The target is the flagellin biosynthesis protein FlgD: MKKYIKYTVLVLVLGLFANQAIAQTSKYKCMLQMSNYVGEGAYIVVSLINPKGQYEKTLYVMGDDKKWYKDIKEWYKFYNKKKKVDAKTGASVAGGDRSVTVLEIDDSKLNAGYKIRFESAVENQKYHVTDVEIPLTTEGLAEKAEGKGYIRFVKLSKM

The starting binder is a nanobody: EVQLVESGGGLVQPGRSLTLSCAASGFTFSSSLMGWYRQAPGKQRELVAAIRDTLTYYADSVKGRFTISRDNAKNSIYLQMNSLRPEDTALYYCARISTRRRRGGYTYWGQGTQVTVSS

Numbering runs sequentially along each chain, without an antibody scheme. All structures and binding effects here, however plausible, are computed rather than measured.

The site on FlgD includes a loop from Asn36 to Gly41, carrying hydrophobic Val38 and acidic Glu40. Aromatic Tyr43 and Trp68, several aspartates, and the stretches Ser92 to Gly96 and Glu123 to Lys126 complete it. The nanobody meets this surface with its three binding loops, CDR1 to CDR3, and part of its framework. Each round makes swaps in the template, the best design so far.

## Round 1

The Leu55Glu and Ser98Gln variant falls far short of the template in predicted binding. In the template, CDR2's Leu55 rests against target Asn36, while CDR3's Ser98 grazes target Glu40 and Gly41. The variant cannot be placed reliably on FlgD. Adding a carboxylate near an acidic site may be costly, but the two swaps cannot be separated.

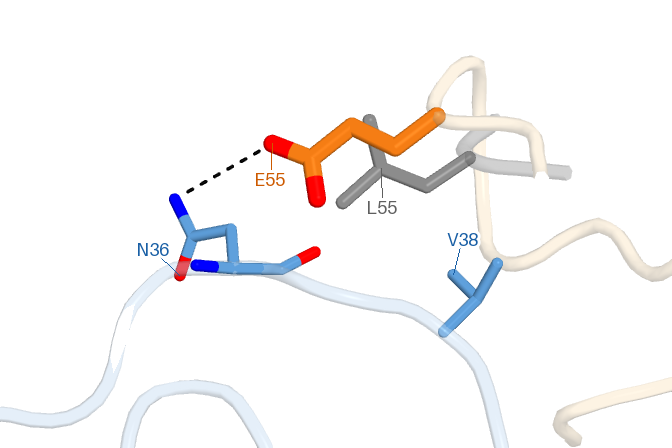
Leu55Glu near target Asn36 and Val38, with the old side chain gray, the new one orange and target residues blue. The close-ups each come from a single predicted structure, whose polar contacts are dashed; a bond that most other predictions lack is treated as absent in the text.

## Round 2

Note that Leu33Val is expected to strengthen the complex. In CDR1, leucine sits against target Gly39, whereas valine only brushes Val38 and Gly39. Meanwhile, binder Arg52 gains a hydrogen bond to the backbone of target Asn36 and packing against Val38. The shorter side chain may let this target loop settle closer to CDR2. Val33 enters the template.

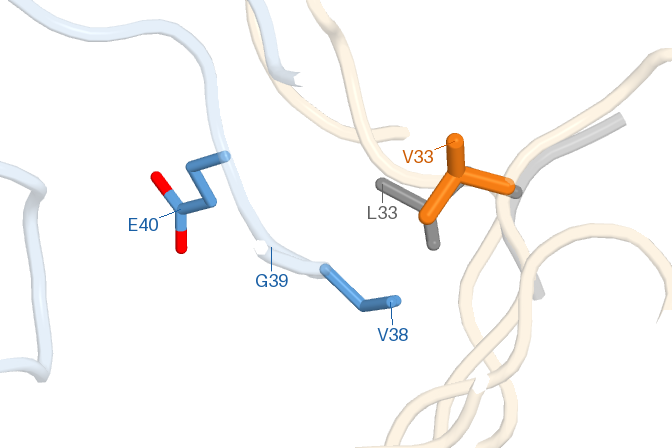
Leu33Val beside target Val38, Gly39 and Glu40.

## Round 3

After Ile51Lys and Ile97Arg, the binder is predicted to hold FlgD far more loosely than the template does. CDR2's Ile51 hardly reaches target Val38, and CDR3's Ile97 lies against target Glu40. Arginine might seem a natural partner for that glutamate, yet no dependable binding arrangement emerges. Either new charge could disturb the nanobody's own packing.

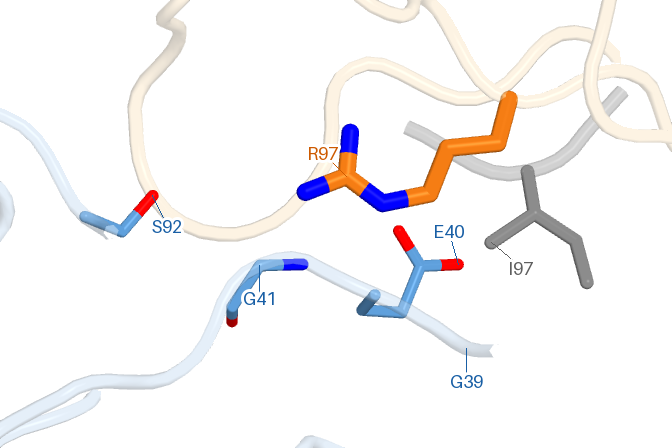
Ile97Arg with target Gly39, Glu40, Gly41 and Ser92.

## Round 4

The Leu55Val and Tyr57Phe variant underperforms the template in modelled binding. In CDR2, position 55 shifts its contact from target Asn36 to Val38, while Phe57 keeps tyrosine's packing against target Val38 and Gln125. The cost could come from valine's shorter reach, the missing tyrosine hydroxyl, or both.

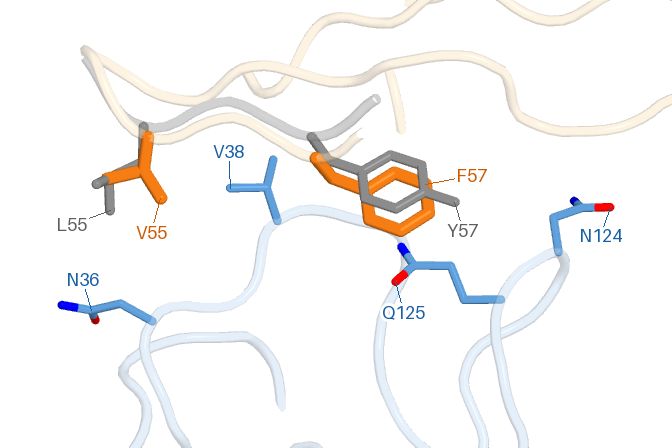
Leu55Val and Tyr57Phe with target Asn36, Val38, Asn124 and Gln125.

## Round 5

Tyr57Thr with Thr107Lys is expected to weaken the complex. CDR3's Lys107 turns a glancing contact with target Glu40 into a salt bridge, and the framework gains hydrogen bonds to target Asn124. However, binder Thr57 keeps only target Val38, losing Gln125, and binder Leu55 leaves target Asn36. The new polar contacts apparently cannot repay the lost packing.

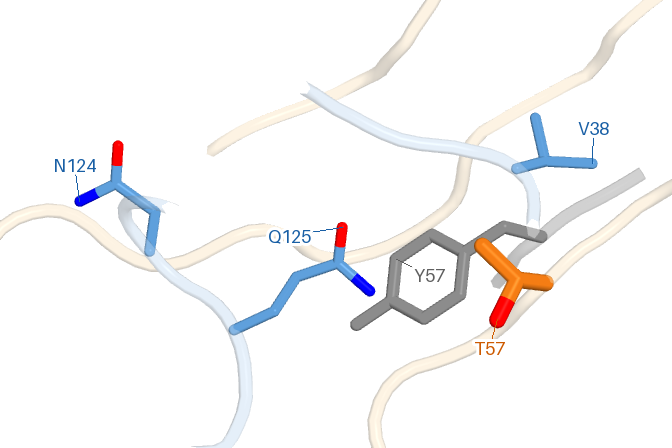
Tyr57Thr beside target Val38, Asn124 and Gln125.

## Round 6

After Arg102Ser and Tyr106Asn, the binder's predicted grip is tighter than the template's. Both sit in CDR3. Ser102 skims target Asp64 and Asp65, as arginine does, and now Tyr43 too. Position 106 has no lasting target contact in either form. These contacts do not explain the gain, but both swaps carry forward.

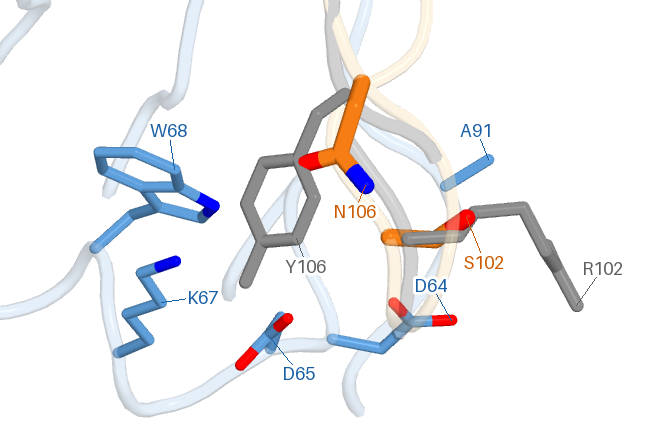
Arg102Ser and Tyr106Asn with target Asp64, Asp65 and Trp68.

## Round 7

The Arg100Tyr and Arg101Glu variant trails the template by a wide margin in computed binding. In CDR3, Arg101 lies against target Gly41, Tyr43, Trp68 and Glu123 and forms a salt bridge with Asp71. Glu101 retains only a backbone hydrogen bond to target Ser92. Tyr100 engages more than the arginine it replaces, packing against target Ala94 and hydrogen bonding to Asp97. The likelier culprit is therefore Glu101, a negative charge among acids, though it is not tested alone.

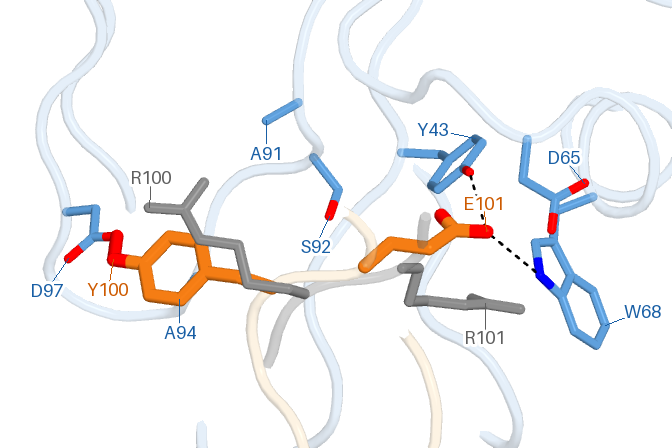
Arg100Tyr and Arg101Glu with target Tyr43, Trp68, Ser92, Ala94 and Asp97.

## Round 8

Arg100Asn is expected to leave the strength of the complex about unchanged, so the template stays. Arginine only grazes target Ala91 and Ser92, and asparagine only Ser92, suggesting that this side chain contributes little. Binder Arg101 trades its salt bridge from target Asp71 to Glu40, and binder Arg103 loses a backbone hydrogen bond to target Asp65, with no evident net cost.

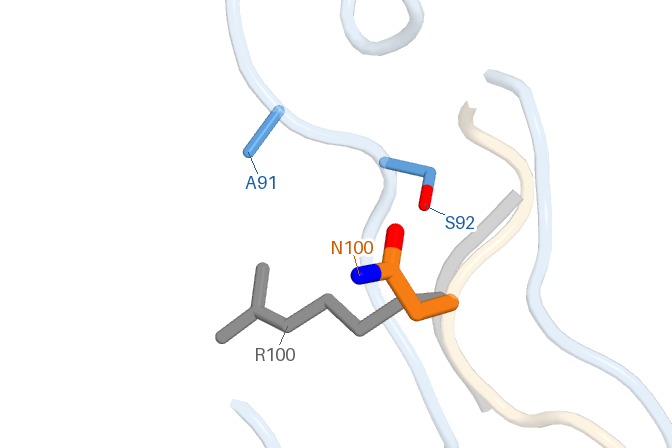
Arg100Asn beside target Ala91 and Ser92.

## Round 9

After Arg52Tyr and Ile97Phe, the modelled hold on FlgD is much looser than the template's. CDR2's Arg52 hydrogen bonds to the target backbone at Asn36, Tyr37 and Gly95, a network that tyrosine's single hydroxyl could hardly reproduce. Phenylalanine may also crowd target Glu40, where Ile97 fits. With no trustworthy model of this complex, both explanations remain tentative.

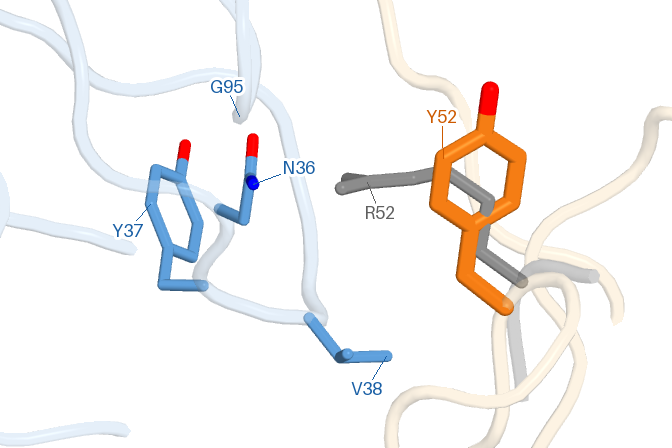
Arg52Tyr with target Asn36, Tyr37, Val38 and Gly95.

## Round 10

The Ser98Asn and Gly105Ser variant outperforms the template in predicted binding. In CDR3, Asn98 keeps the backbone hydrogen bond to target Gly41, and Ser105 makes a new, light contact with target Trp68. Binder Arg52 gains packing against target Gly95, and binder Arg101 adds a salt bridge to target Glu40, although CDR3 loses contacts with target Ala94 and Asp65. The pair may subtly reshape the loop. Both join the template.

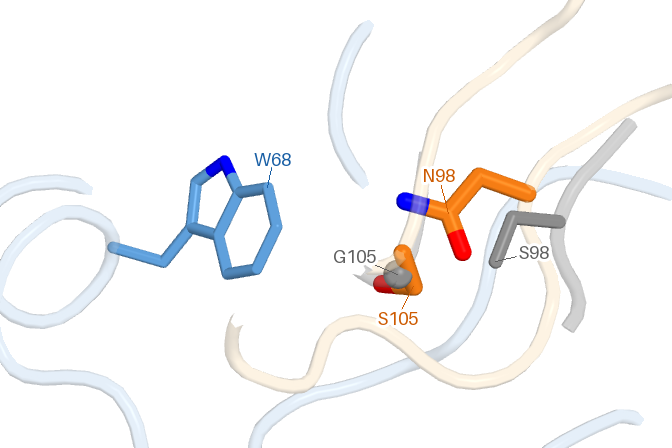
Ser98Asn and Gly105Ser with target Trp68.

## Round 11

Note that Tyr57His with Thr99Phe is expected to weaken the complex greatly. Locally, little looks amiss: His57 still meets target Val38 and Gln125, and CDR3's Phe99 firms up faint contacts with target Gly41 and Ala94. Yet binder Arg52 loses its hydrogen bonds to target Asn36 and Tyr37 and its packing against Gly95. That indirect loss may outweigh the gains.

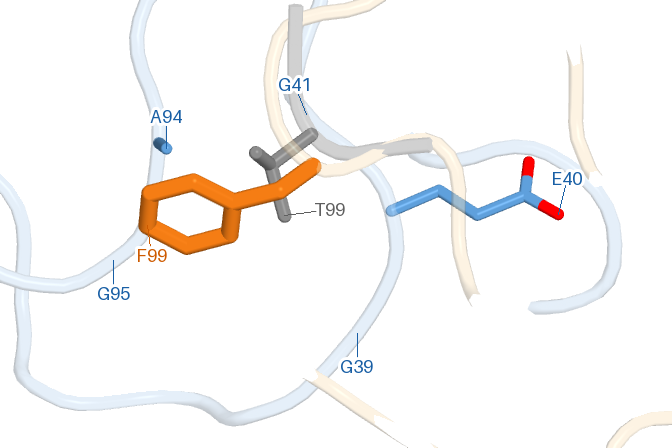
Thr99Phe among target Gly39, Glu40, Gly41, Ala94 and Gly95.

## Round 12

After Tyr57Arg and Asn98Ser, the binder is predicted to hold on far more loosely than the template. One swap removes the ring lying against target Val38 and Gln125, and the other restores serine where the binder's backbone bonds to target Gly41. The variant's placement is too uncertain to read contacts from. Since serine supports that bond in an earlier template, suspicion falls on Arg57.

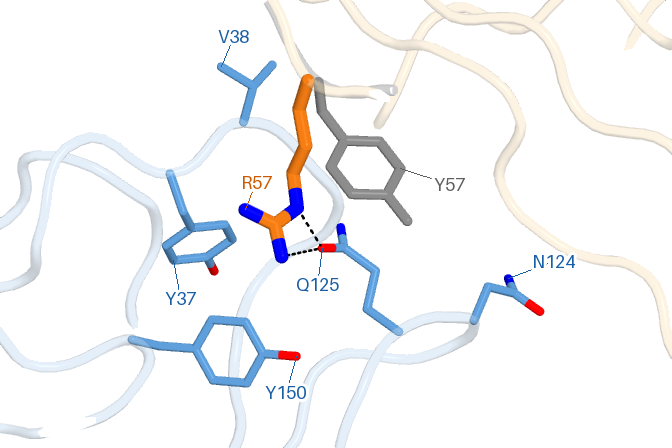
Tyr57Arg with target Tyr37, Val38, Gln125 and Tyr150.

## Round 13

The Tyr57Arg and Arg100Gly variant greatly underperforms the template in computed binding. Again no reliable arrangement appears. The template's Arg100 bonds to target Ser92 through its backbone, which glycine could also do, though it might loosen CDR3. Losing the ring at binder position 57 is the feature shared with the previous round.

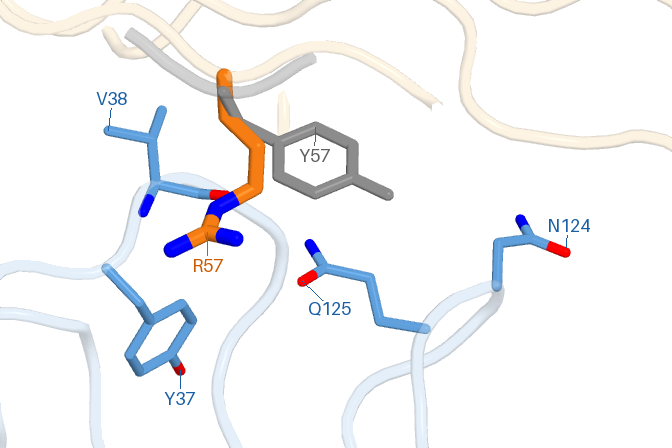
Tyr57Arg with target Tyr37, Val38, Asn124 and Gln125.

## Round 14

Arg101Leu is expected to leave the complex about as strong as before. The salt bridges to target Glu40, Asp71 and Glu123 vanish, but leucine keeps the packing against Gly41, Tyr43 and Trp68 and adds Ala42, while its backbone bonds to Tyr43 and Ser92. Nonpolar packing and backbone bonds thus appear sufficient here, even without a positive charge. The template keeps Arg101.

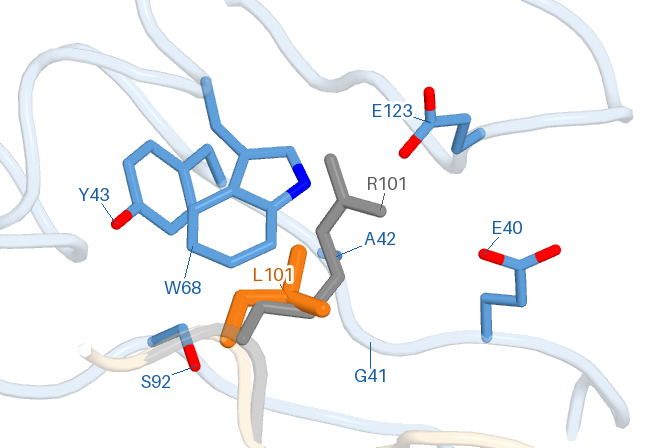
Arg101Leu among target Glu40, Ala42, Tyr43, Trp68 and Glu123.

## Round 15

After Tyr57Asn, the predicted grip is far looser than the template's. Asparagine touches target Val38 and hydrogen bonds to its backbone, but loses Gln125. The framework gains contacts with target Asn124 and Lys126, while binder Arg52 suffers the same losses as in round 11. This single swap suggests that tyrosine helps seat CDR2 so that Arg52 can reach its partners.

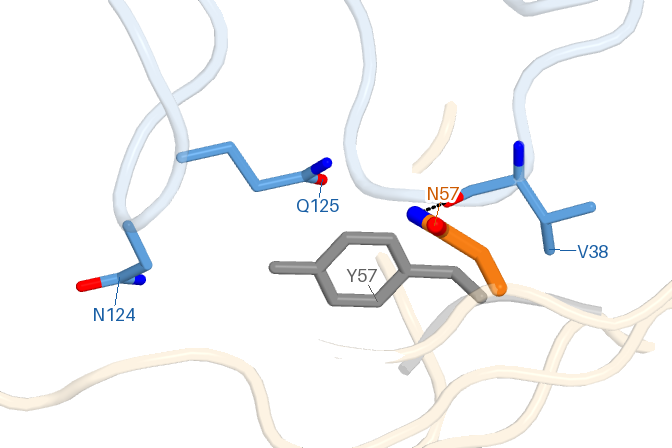
Tyr57Asn beside target Val38, Asn124 and Gln125.

## Round 16

The Ile97Asn and Ser105Tyr variant falls far below the template in modelled binding. Asn97 still meets target Glu40 and adds Gly39, while Tyr105 loses serine's light touch on target Trp68. CDR3 gains hydrogen bonds elsewhere, but binder Arg52 loses its bond to target Asn36 and its packing against Gly95. Either a polar residue at 97 or bulk at 105 might shift the fit.

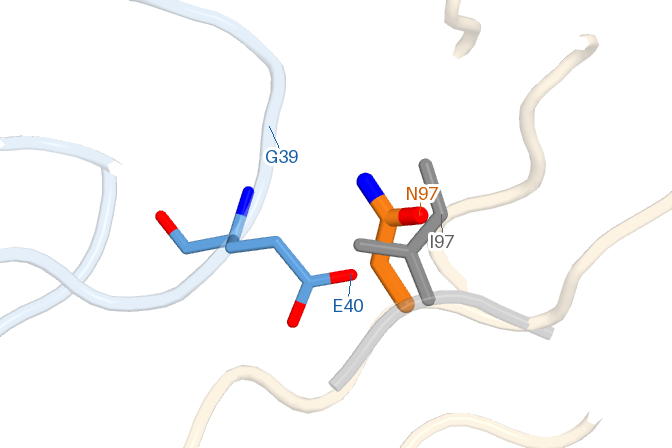
Ile97Asn beside target Gly39 and Glu40.

## Round 17

Tyr57Arg alone is expected to weaken the complex severely. Arginine keeps contact with target Val38 but replaces the packing against Gln125 with a hydrogen bond. Binder Arg52 again loses its bonds to target Asn36 and Tyr37 and its packing against Gly95. A flexible, charged chain seems a poor substitute for the ring, and could by itself account for rounds 12 and 13.

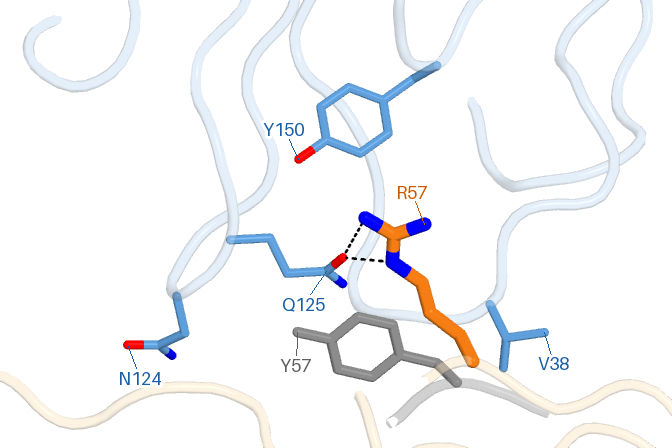
Tyr57Arg with target Val38, Asn124, Gln125 and Tyr150.

## The final design and what FlgD favors

The best design carries Leu33Val, Ser98Asn, Arg102Ser, Gly105Ser and Tyr106Asn. Its interface is modelled with confidence, and its predicted binding is far better than the starting binder's.

Final sequence: EVQLVESGGGLVQPGRSLTLSCAASGFTFSSSVMGWYRQAPGKQRELVAAIRDTLTYYADSVKGRFTISRDNAKNSIYLQMNSLRPEDTALYYCARINTRRSRGSNTYWGQGTQVTVSS

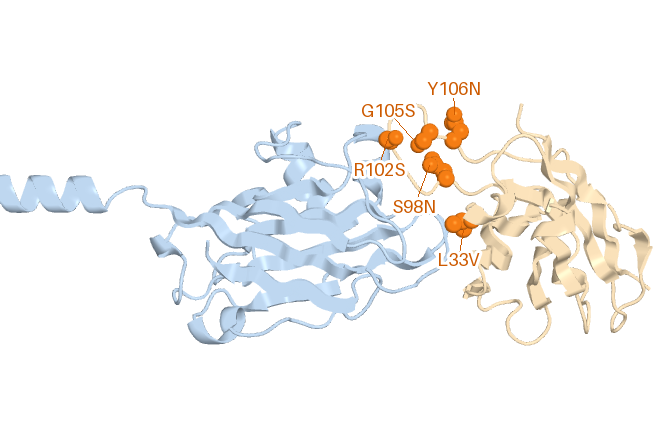
The final complex, with FlgD pale blue, the nanobody pale orange and side chains that differ from the start as orange spheres.

The predictions favor a binder built around the target's Asn36 to Gly41 loop. In CDR2, that means arginine at 52 to hydrogen bond with the target backbone, leucine at 55 against target Asn36, and tyrosine at 57 across target Val38 and Gln125. Every variant lacking that tyrosine fares worse, though only asparagine and arginine are tested alone. In CDR1, valine suits position 33 better than the longer leucine.

Target Glu40 is met by a hydrogen bond from the binder's framework Tyr37 and by packing from Ile97, whose replacements all fare poorly, always alongside another swap. Binder position 101 calls for a side chain that can lie against target Tyr43 and Trp68, with arginine and leucine serving about equally. Small polar residues are favored at binder positions 98, 102, 105 and 106, on evidence from paired swaps.

The predictions caution against glutamate at binder positions 55 and 101, again from paired swaps, and above all against gaining polar contacts at the expense of Tyr57's packing or Arg52's hydrogen bonds.